# Mutating a minibinder against molybdopterin-guanine dinucleotide biosynthesis protein A

The starting design is a 91-residue minibinder with no well-defined predicted position on its target, molybdopterin-guanine dinucleotide biosynthesis protein A from Actinomycetes. All structures and binding outcomes here come from computation, and none has been measured in the laboratory.

Target sequence: MTAWAAILLAGGRGARLGGADKPGLVIGGRTLLDRAIAAVDGAAAVVVVGPRRPTAAPVRWTRERVPGSGPVAALAAGLDAVDEVGLPDDAVVVVLAADLPSVSAATVGRLRAAVAKSGAVLIDDDGRDQWLLSAWRRDALRAVLPEHPENAALGQVLCLLGPARVADTDGSSADIDTPADLDAHSSSQGSHRL

Starting binder sequence: MKKKIKELFGGKEVEFELSVAGGQIKIKAKVGEFILEYDEVEDAFYIDNVNKNEFFLLLDNKVYLWDYEKNAYVLLSKEEVKKHFPGVKVQ

Here is the predicted structure of the unmutated complex.
């Protein structure tokens, strides 16, 4: 069993002040950020890249130096924090968006198991790579990240590693972008109507 | 922003310490029960009273308190600020 870490990308506009902050959105009694943290339970380190806020479990916080530089810059900042943990070169690093309402520990486990030589990426029902639901060897991830990550395209960088593609069998990649999406995720017992 | 910090703590000068963590410079202070941390990316202060589980954000000269029911920082009135920061001078 290889030690592993997680990088959660929780960057966003200042919606944590009561606006539309997806990581702070509550579904089923938990914020989306706290759900993402729970999905990576068992990691040797959980690094959240974004504006600091209270969480249900302790995590490590970091930021990219230049805000608005895109997800590759955020990932590079997260990896810098992971590198200070002292994990082996072949340790797995899970990369996860912090706003996925249905992400599961089971799907994270399947991604970790599929990493092999470089990494694994979840494929949604439309066949799209979910680059922010993926797992990588730490050394491979470090090697592919550009020295100047500002405004780089995440998929163009990560696809160079030739990751295994893992089917989404439980809806872990589902997102909330509309009131209908919110209703679908909130319509279980005890939910309030919008 | 430093001026608002002084107002919250009775006009007292607050001394900040620098350290390095995660390859980044951390700018922190302790004033009584409060732990202050500056975030230069947001130009904001996180002001934590861990003993009372009260977590404040100072942003754009406004003071917010973390609301656990809303899972968000909620703007405090001037009266509420005075309750949490007893160094704030009475009018």
């Amino acid at each position: 069993m290889t030690a592993w870490a997680a990088i959660l990308l929780a960057g966003g506009r200042g919606a944590r002040l009561g606006g539309a902050d997806k990581p702070g959105l509550v579904i089923g009694g938990r914020t989306l950020l706290d759900r993402a943290i729970a999905a990576v339970d068992g990691a040797a380190a959980v690094v959240v890249v974004g504006p600091r806020r209270p969480t249900a479990a302790p995590v490590r916080w970091t930021r990219e130096r230049v805000p608005g530089s895109g997800p590759v810059a955020a990932l590079a900042a997260g990896l810098d924090a992971v590198d200070e943990v002292g994990l082996p070169d072949d340790a797995v690093v899970v990369v996860l968006a912090a706003d996925l309402p249905s992400v599961s520990a089971a799907t994270v486990g399947r991604l970790r198991a599929a990493v092999a030589k470089s990494g694994a990426v979840l494929i949604d029902d439309d066949g799209r790579d979910q680059w922010l639901l993926s797992a990588w060897r730490r050394d491979a991830l470090r090697a592919v990240l550009p020295e100047h990550p500002e405004n780089a395209a995440l998929g163009q960088v990560l696809c160079l590693l030739g990751p295994a593609r893992v089917a989404d069998t439980d809806g872990s990649s589902a997102d909330i972008d509309t009131p209908a999406d919110l209703d679908a995720h909130s319509s279980s017992q005890g939910s309030h109507r919008l | 922003m430093k001026k608002k910090i002084k107002e919250l703590f009775g006009g007292k000068e607050v001394e900040f310490e620098l350290s390095v963590a995660g390859g980044q410079i951390k700018i922190k202070a302790k004033v009584g029960e409060f732990i202050l941390e500056y975030d230069e990316v947001e130009d904001a202060f996180y002001i934590d009273n861990v003993n009372k589980n009260e977590f404040f954000l100072l942003l754009d000269n406004k003071v917010y308190l973390w609301d656990y029911e809303k899972n968000a920082y909620v703007l405090l009135s001037k009266e509420e600020v005075k309750k949490h920061f007893p160094g704030v001078k009475v009018q």

Each mutant is made from the working design, the best so far, and compared with it. Mutations always refer to the binder.

## L57Q

What happens when L57, on strand 5, becomes a polar glutamine? The mutant ranks about the same and is not kept. Neither version settles into a reliable pose, so there are no contacts to compare.

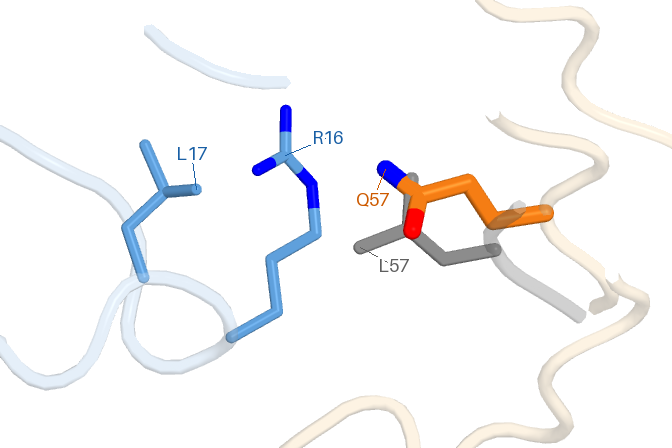
L57Q, with the old side chain in gray, the new one in orange, and target R16 and L17 in blue. Throughout, dashed lines are the polar contacts of just the one model drawn; the discussion ignores those that don't recur across predictions.

## K26M

Does replacing the charged K26 on strand 2 with methionine matter? Predicted binding is essentially unchanged, and lysine stays. The binder's placement remains uncertain, so the result says little about this position.

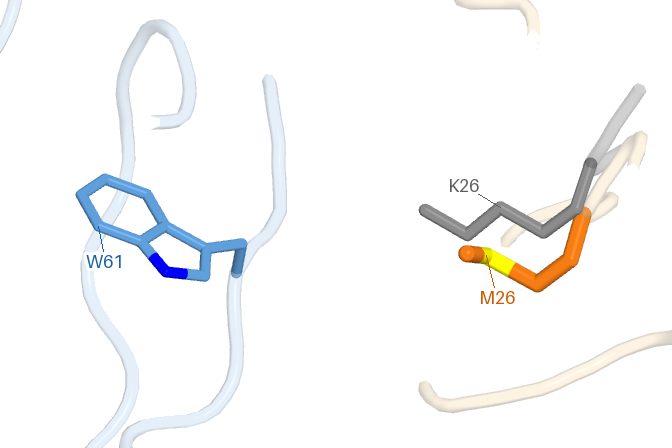
K26M beside target W61.

## Y73E

How does glutamate compare with tyrosine at position 73, on strand 7? Y73E is expected to enhance affinity greatly, and this mutant becomes the working design. The binder now has a defined pose, in which E73 forms salt bridges with target R13 and R16. In this sequence, pairing a carboxylate with positively charged arginines probably helps fix the binder in place.

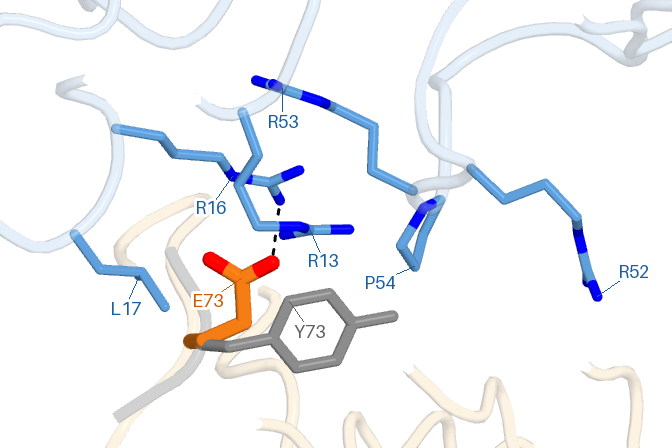
Y73E with target R13, R16, L17 and R52 to P54.

## Q24L + L59Y

What follows from leucine at 24, on strand 2, together with tyrosine at 59, on strand 5? The ranking hardly moves, and neither mutation is carried forward. Binder Q24 hydrogen bonds to target T62 and the backbone of R63, whereas leucine only grazes T62, R63 and R65. Binder L59 just brushes target R13 and L17, while the larger tyrosine rests against L17. A loss at one site may offset a gain at the other, or both may matter little.

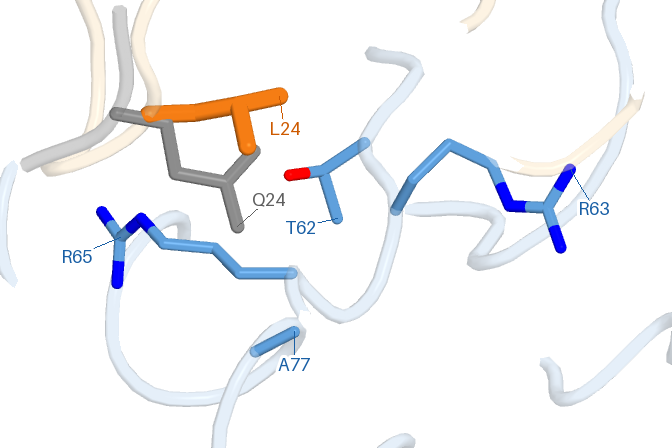
Q24L with target T62, R63, R65 and A77.

## E37P + F55Y + E73W

How does the binder fare with proline at 37, tyrosine at 55 and tryptophan at 73? It ranks far worse, and the mutant is discarded. In the working design, E37 on strand 3 forms a salt bridge with target R52, F55 on strand 5 lies against target R52, R53 and P54, and E73 pairs with target R13 and R16. The mutant has no dependable pose. Removing acids from an arginine-rich interface could be responsible, as could putting proline in a strand, but the three effects cannot be separated.

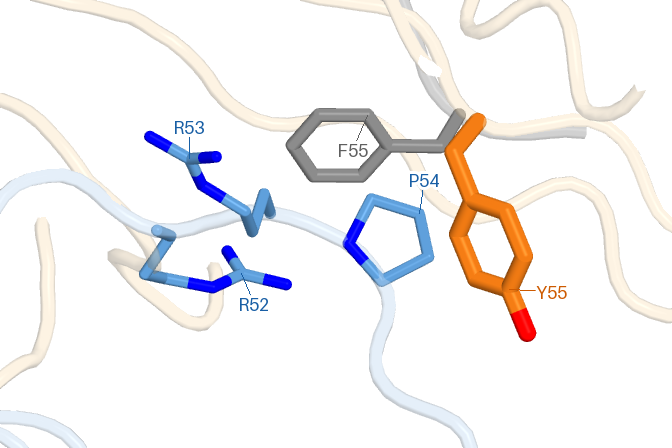
F55Y, laid onto the earlier design's pose, with target R52, R53 and P54.

## W66E

What does glutamate do in place of W66, on strand 6? It is expected to reduce affinity sharply, so tryptophan stays. Binder W66 sits against target R53 and P54, and without it the binder can no longer be placed reliably. A broad aromatic ring suits the surfaces of proline and arginine. Glutamate probably cannot replace that packing, even with a positive charge nearby.

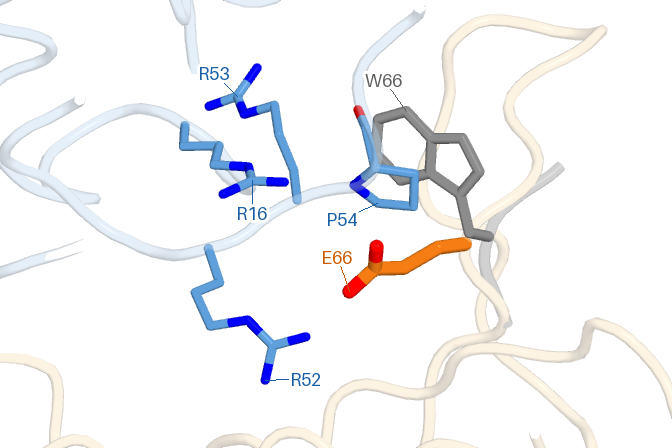
W66E, superimposed on the earlier design's pose, with target R16, R52, R53 and P54.

## G22A

Does adding a methyl group at loop residue G22 change anything? The mutant ranks level with the working design and is set aside. Alanine keeps the backbone hydrogen bond to target E84 and adds packing against target D80, A81 and E84. Elsewhere, binder E40 gains a salt bridge with target R65 and binder V41 leans on the same arginine, while binder E42 loses its hydrogen bond to the backbone of target R13. The added contacts bring no clear net benefit.

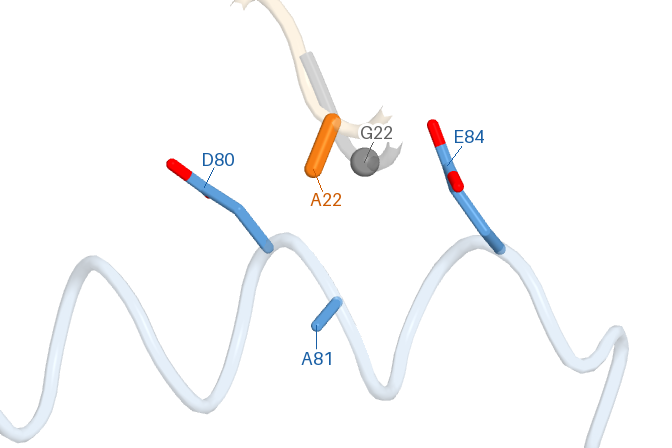
G22A with target D80, A81 and E84.

## G22A + E42D + N71G

What if G22A comes with a shorter acid at loop position 42 and glycine at 71, on strand 7? This is a better predicted binder, and all three mutations enter the working design. Binder A22 meets target D80 and A81 and retains the backbone hydrogen bond to E84. Binder D42 preserves the salt bridges with target R13 and R63 and the packing against R13, but gives up contact with P51 and the hydrogen bond to the R13 backbone. Binder N71 rests on target T31, whereas glycine only skims target G24 and V26. Since G22A alone is neutral, the gain seems to need at least one of the others, though the contacts do not explain why.

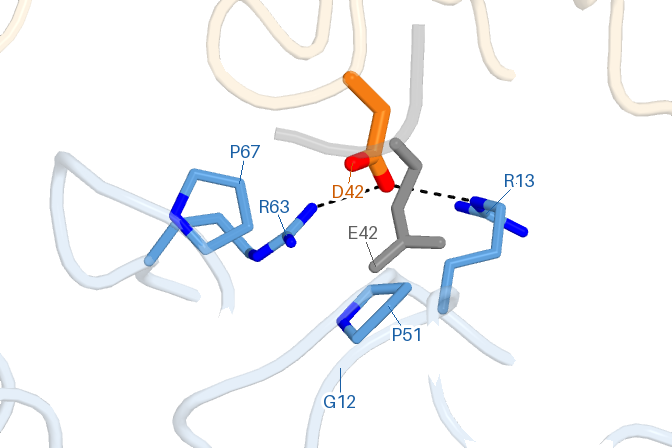
E42D with target G12, R13, P51, R63 and P67.

## D39E

How does lengthening D39, on strand 3, by one methylene affect the design? The mutant ranks far worse, and aspartate is retained. Binder D39 both lies against target R63 and forms a salt bridge with it, while glutamate keeps only the packing. Binder Q24 also loses its hydrogen bond to target T62. The charge is the same, so the likely cause is geometry: the longer side chain may misplace its carboxylate and disturb nearby contacts.

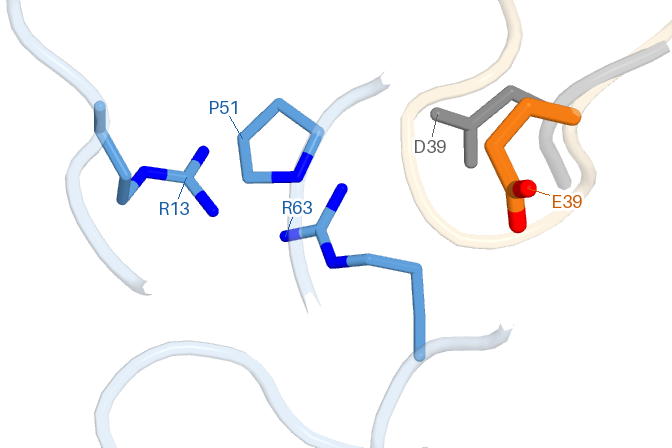
D39E with target R13, P51 and R63.

## L57D

What is the effect of aspartate in place of L57? The result is a much poorer predicted binder, which is dropped. Binder L57 presses against target R13, and the mutant lacks a well-defined pose. Being near an arginine does not guarantee a salt bridge. Aspartate probably removes useful nonpolar surface and puts a charge where it is poorly solvated.

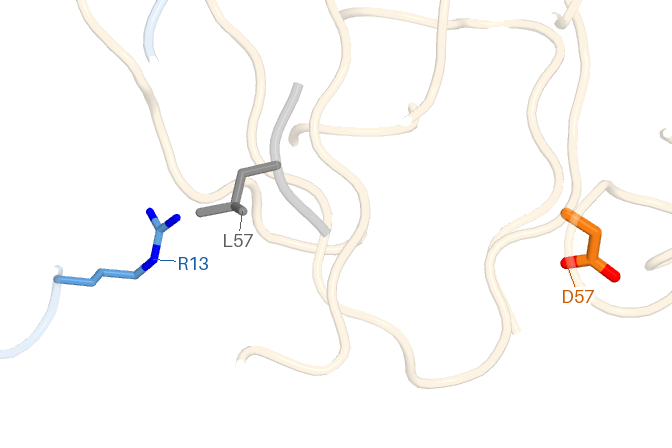
L57D, laid onto the earlier design's pose, with target R13.

## G71N

Does it matter if position 71 returns to asparagine? Predicted affinity stays about the same, so the working design keeps glycine. Asparagine regains its packing against target T31, replacing glycine's faint contact with target G24 and V26. With this reversal and G22A each neutral, E42D is the likeliest source of the earlier three-mutation gain, although the evidence is indirect.

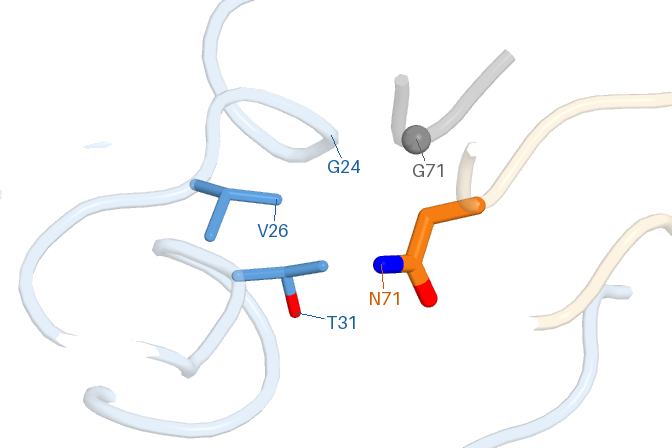
G71N with target G24, V26 and T31.

## F55L

How does leucine compare with the aromatic F55? It is expected to reduce affinity and is not adopted. Both side chains touch target R52, R53 and P54, so the contact partners alone do not account for the difference. The larger, flatter phenyl ring may cover this loop more closely.

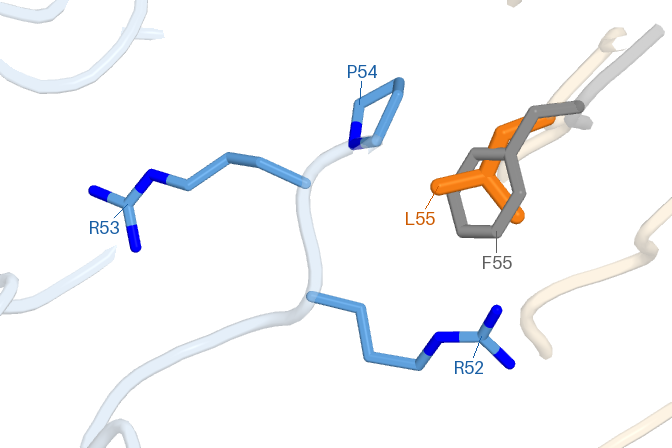
F55L with target R52, R53 and P54.

## A72N

What comes of changing A72, on strand 7, to asparagine? The mutant ranks better and becomes the working design. Alanine makes no lasting contact with the target, but asparagine hydrogen bonds to the backbone of target L17 and G19. Binder L57 and E73 also gain packing against target L17. The amide plausibly secures this target loop and helps its neighbors fit around the leucine.

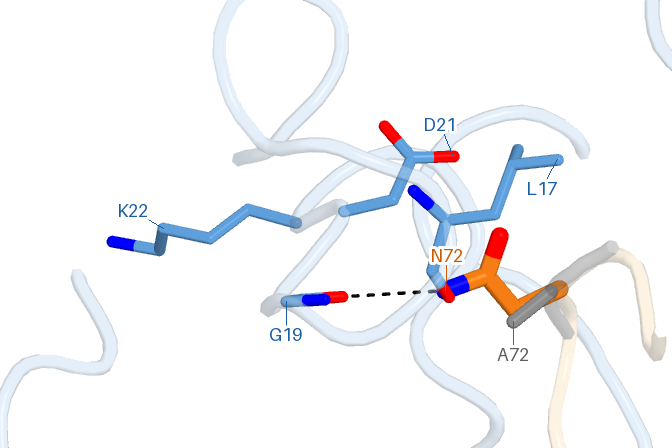
A72N with target L17, G19, D21 and K22.

## F55V

What about valine, a residue well suited to strands, at position 55? F55V makes a poorer predicted binder, so phenylalanine remains. In the working design, F55 contacts target R52 and P54, while valine reaches only P54. Packing is also lost between binder Y46 and target P51, and between binder L57 and target L17. Together with F55L, this suggests that smaller aliphatic side chains fill the site less well than the ring.

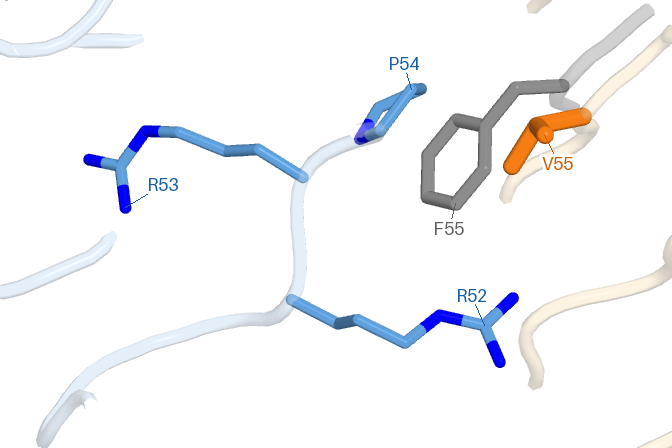
F55V with target R52, R53 and P54.

## I5V

Does trimming I5, in helix 1, to valine make a difference? No appreciable change in affinity is expected, and isoleucine stays. Neither residue makes sustained contact with the target, which fits the neutral result.

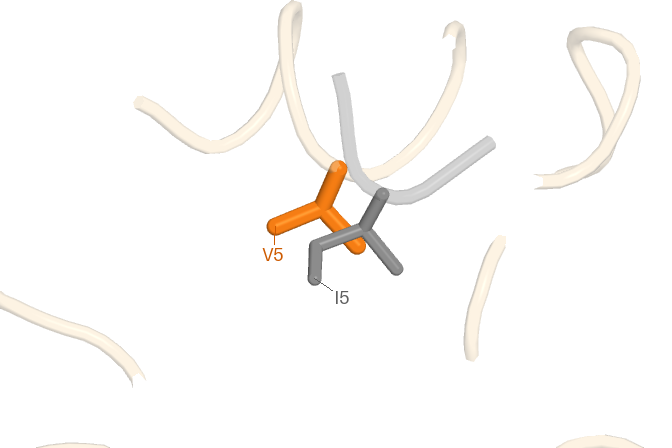
I5V, with no target residue close enough to be drawn.

## Q24L + E73Y

What happens when leucine at 24 is paired with a return to tyrosine at 73? The pair is expected to enhance affinity, and both mutations are kept. Binder L24 trades glutamine's hydrogen bonds to target T62 and R63 for packing along R63 and R65. Binder Y73 gives up the salt bridge with target R13, stays against L17 and adds a hydrogen bond to the backbone of R52.

The surrounding contacts shift too. Binder G23 gains a backbone hydrogen bond to target R65, binder K26 bonds to the backbone of target W61, and binder D39 packs against target R63. Meanwhile, target R13 loses a salt bridge with binder D39 and packing with binder D42, and target E84 loses packing with binder A22.

Neither mutation is tested alone here, so the credit belongs to the pair. Y73 is also present in the starting design, which suggests that its value depends on context: once other contacts hold the binder, an acid at 73 appears dispensable.

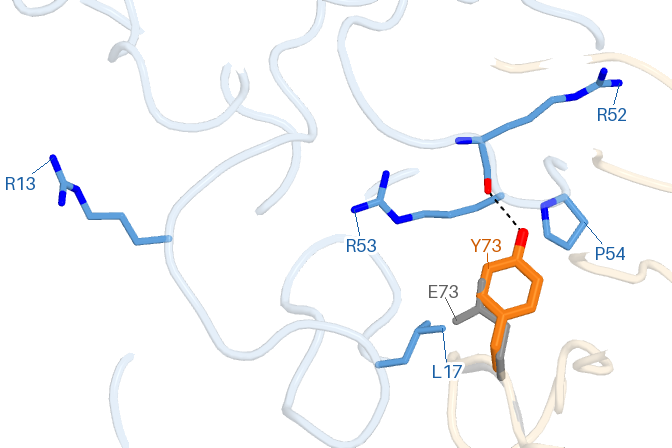
E73Y with target R13, L17, R52, R53 and P54.

## The final design

The best design carries G22A + Q24L + E42D + N71G + A72N. It ranks far better than the start and has a confidently predicted interface.

Final binder sequence: MKKKIKELFGGKEVEFELSVAAGLIKIKAKVGEFILEYDEVDDAFYIDNVNKNEFFLLLDNKVYLWDYEKGNYVLLSKEEVKKHFPGVKVQ

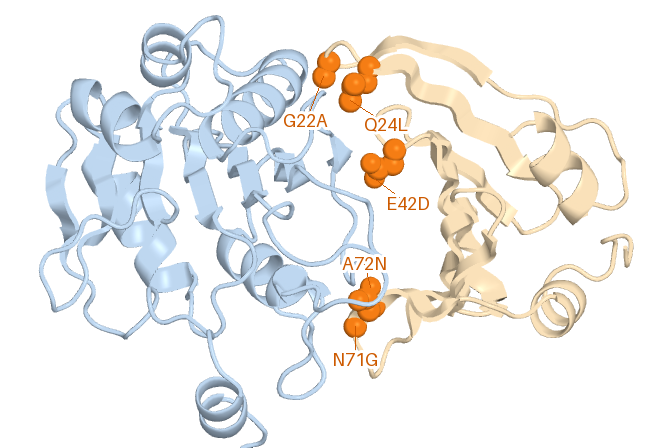
The whole final complex, with the target in pale blue, the binder in pale orange and side chains that differ from the start as orange spheres.

## What this target wants from a binder

The predictions favor precisely placed acids facing the target's arginine-rich loops. Binder E37 pairs with target R52, binder E40 with target R65, and binder D39 and D42 with target R63. The shorter aspartate is strongly preferred at 39 and may help at 42.

They also favor aromatic and nonpolar packing. Binder F55 and W66 cover target R53 and P54, with binder Y68 and Y46 alongside, while binder L57, Y64 and Y73 gather around target L17. Binder L24 and V41 lie along target R63 and R65. Hydrogen bonds to the target's backbone complete the interface, with the clearest support for asparagine at binder position 72. Position 73 can take glutamate or tyrosine depending on the rest of the design, and position 71 accepts glycine or asparagine.

The changes to avoid, according to the predictions, are lengthening binder D39, shrinking F55 to an aliphatic residue, and replacing L57 or W66 with an acid simply because a target arginine is nearby.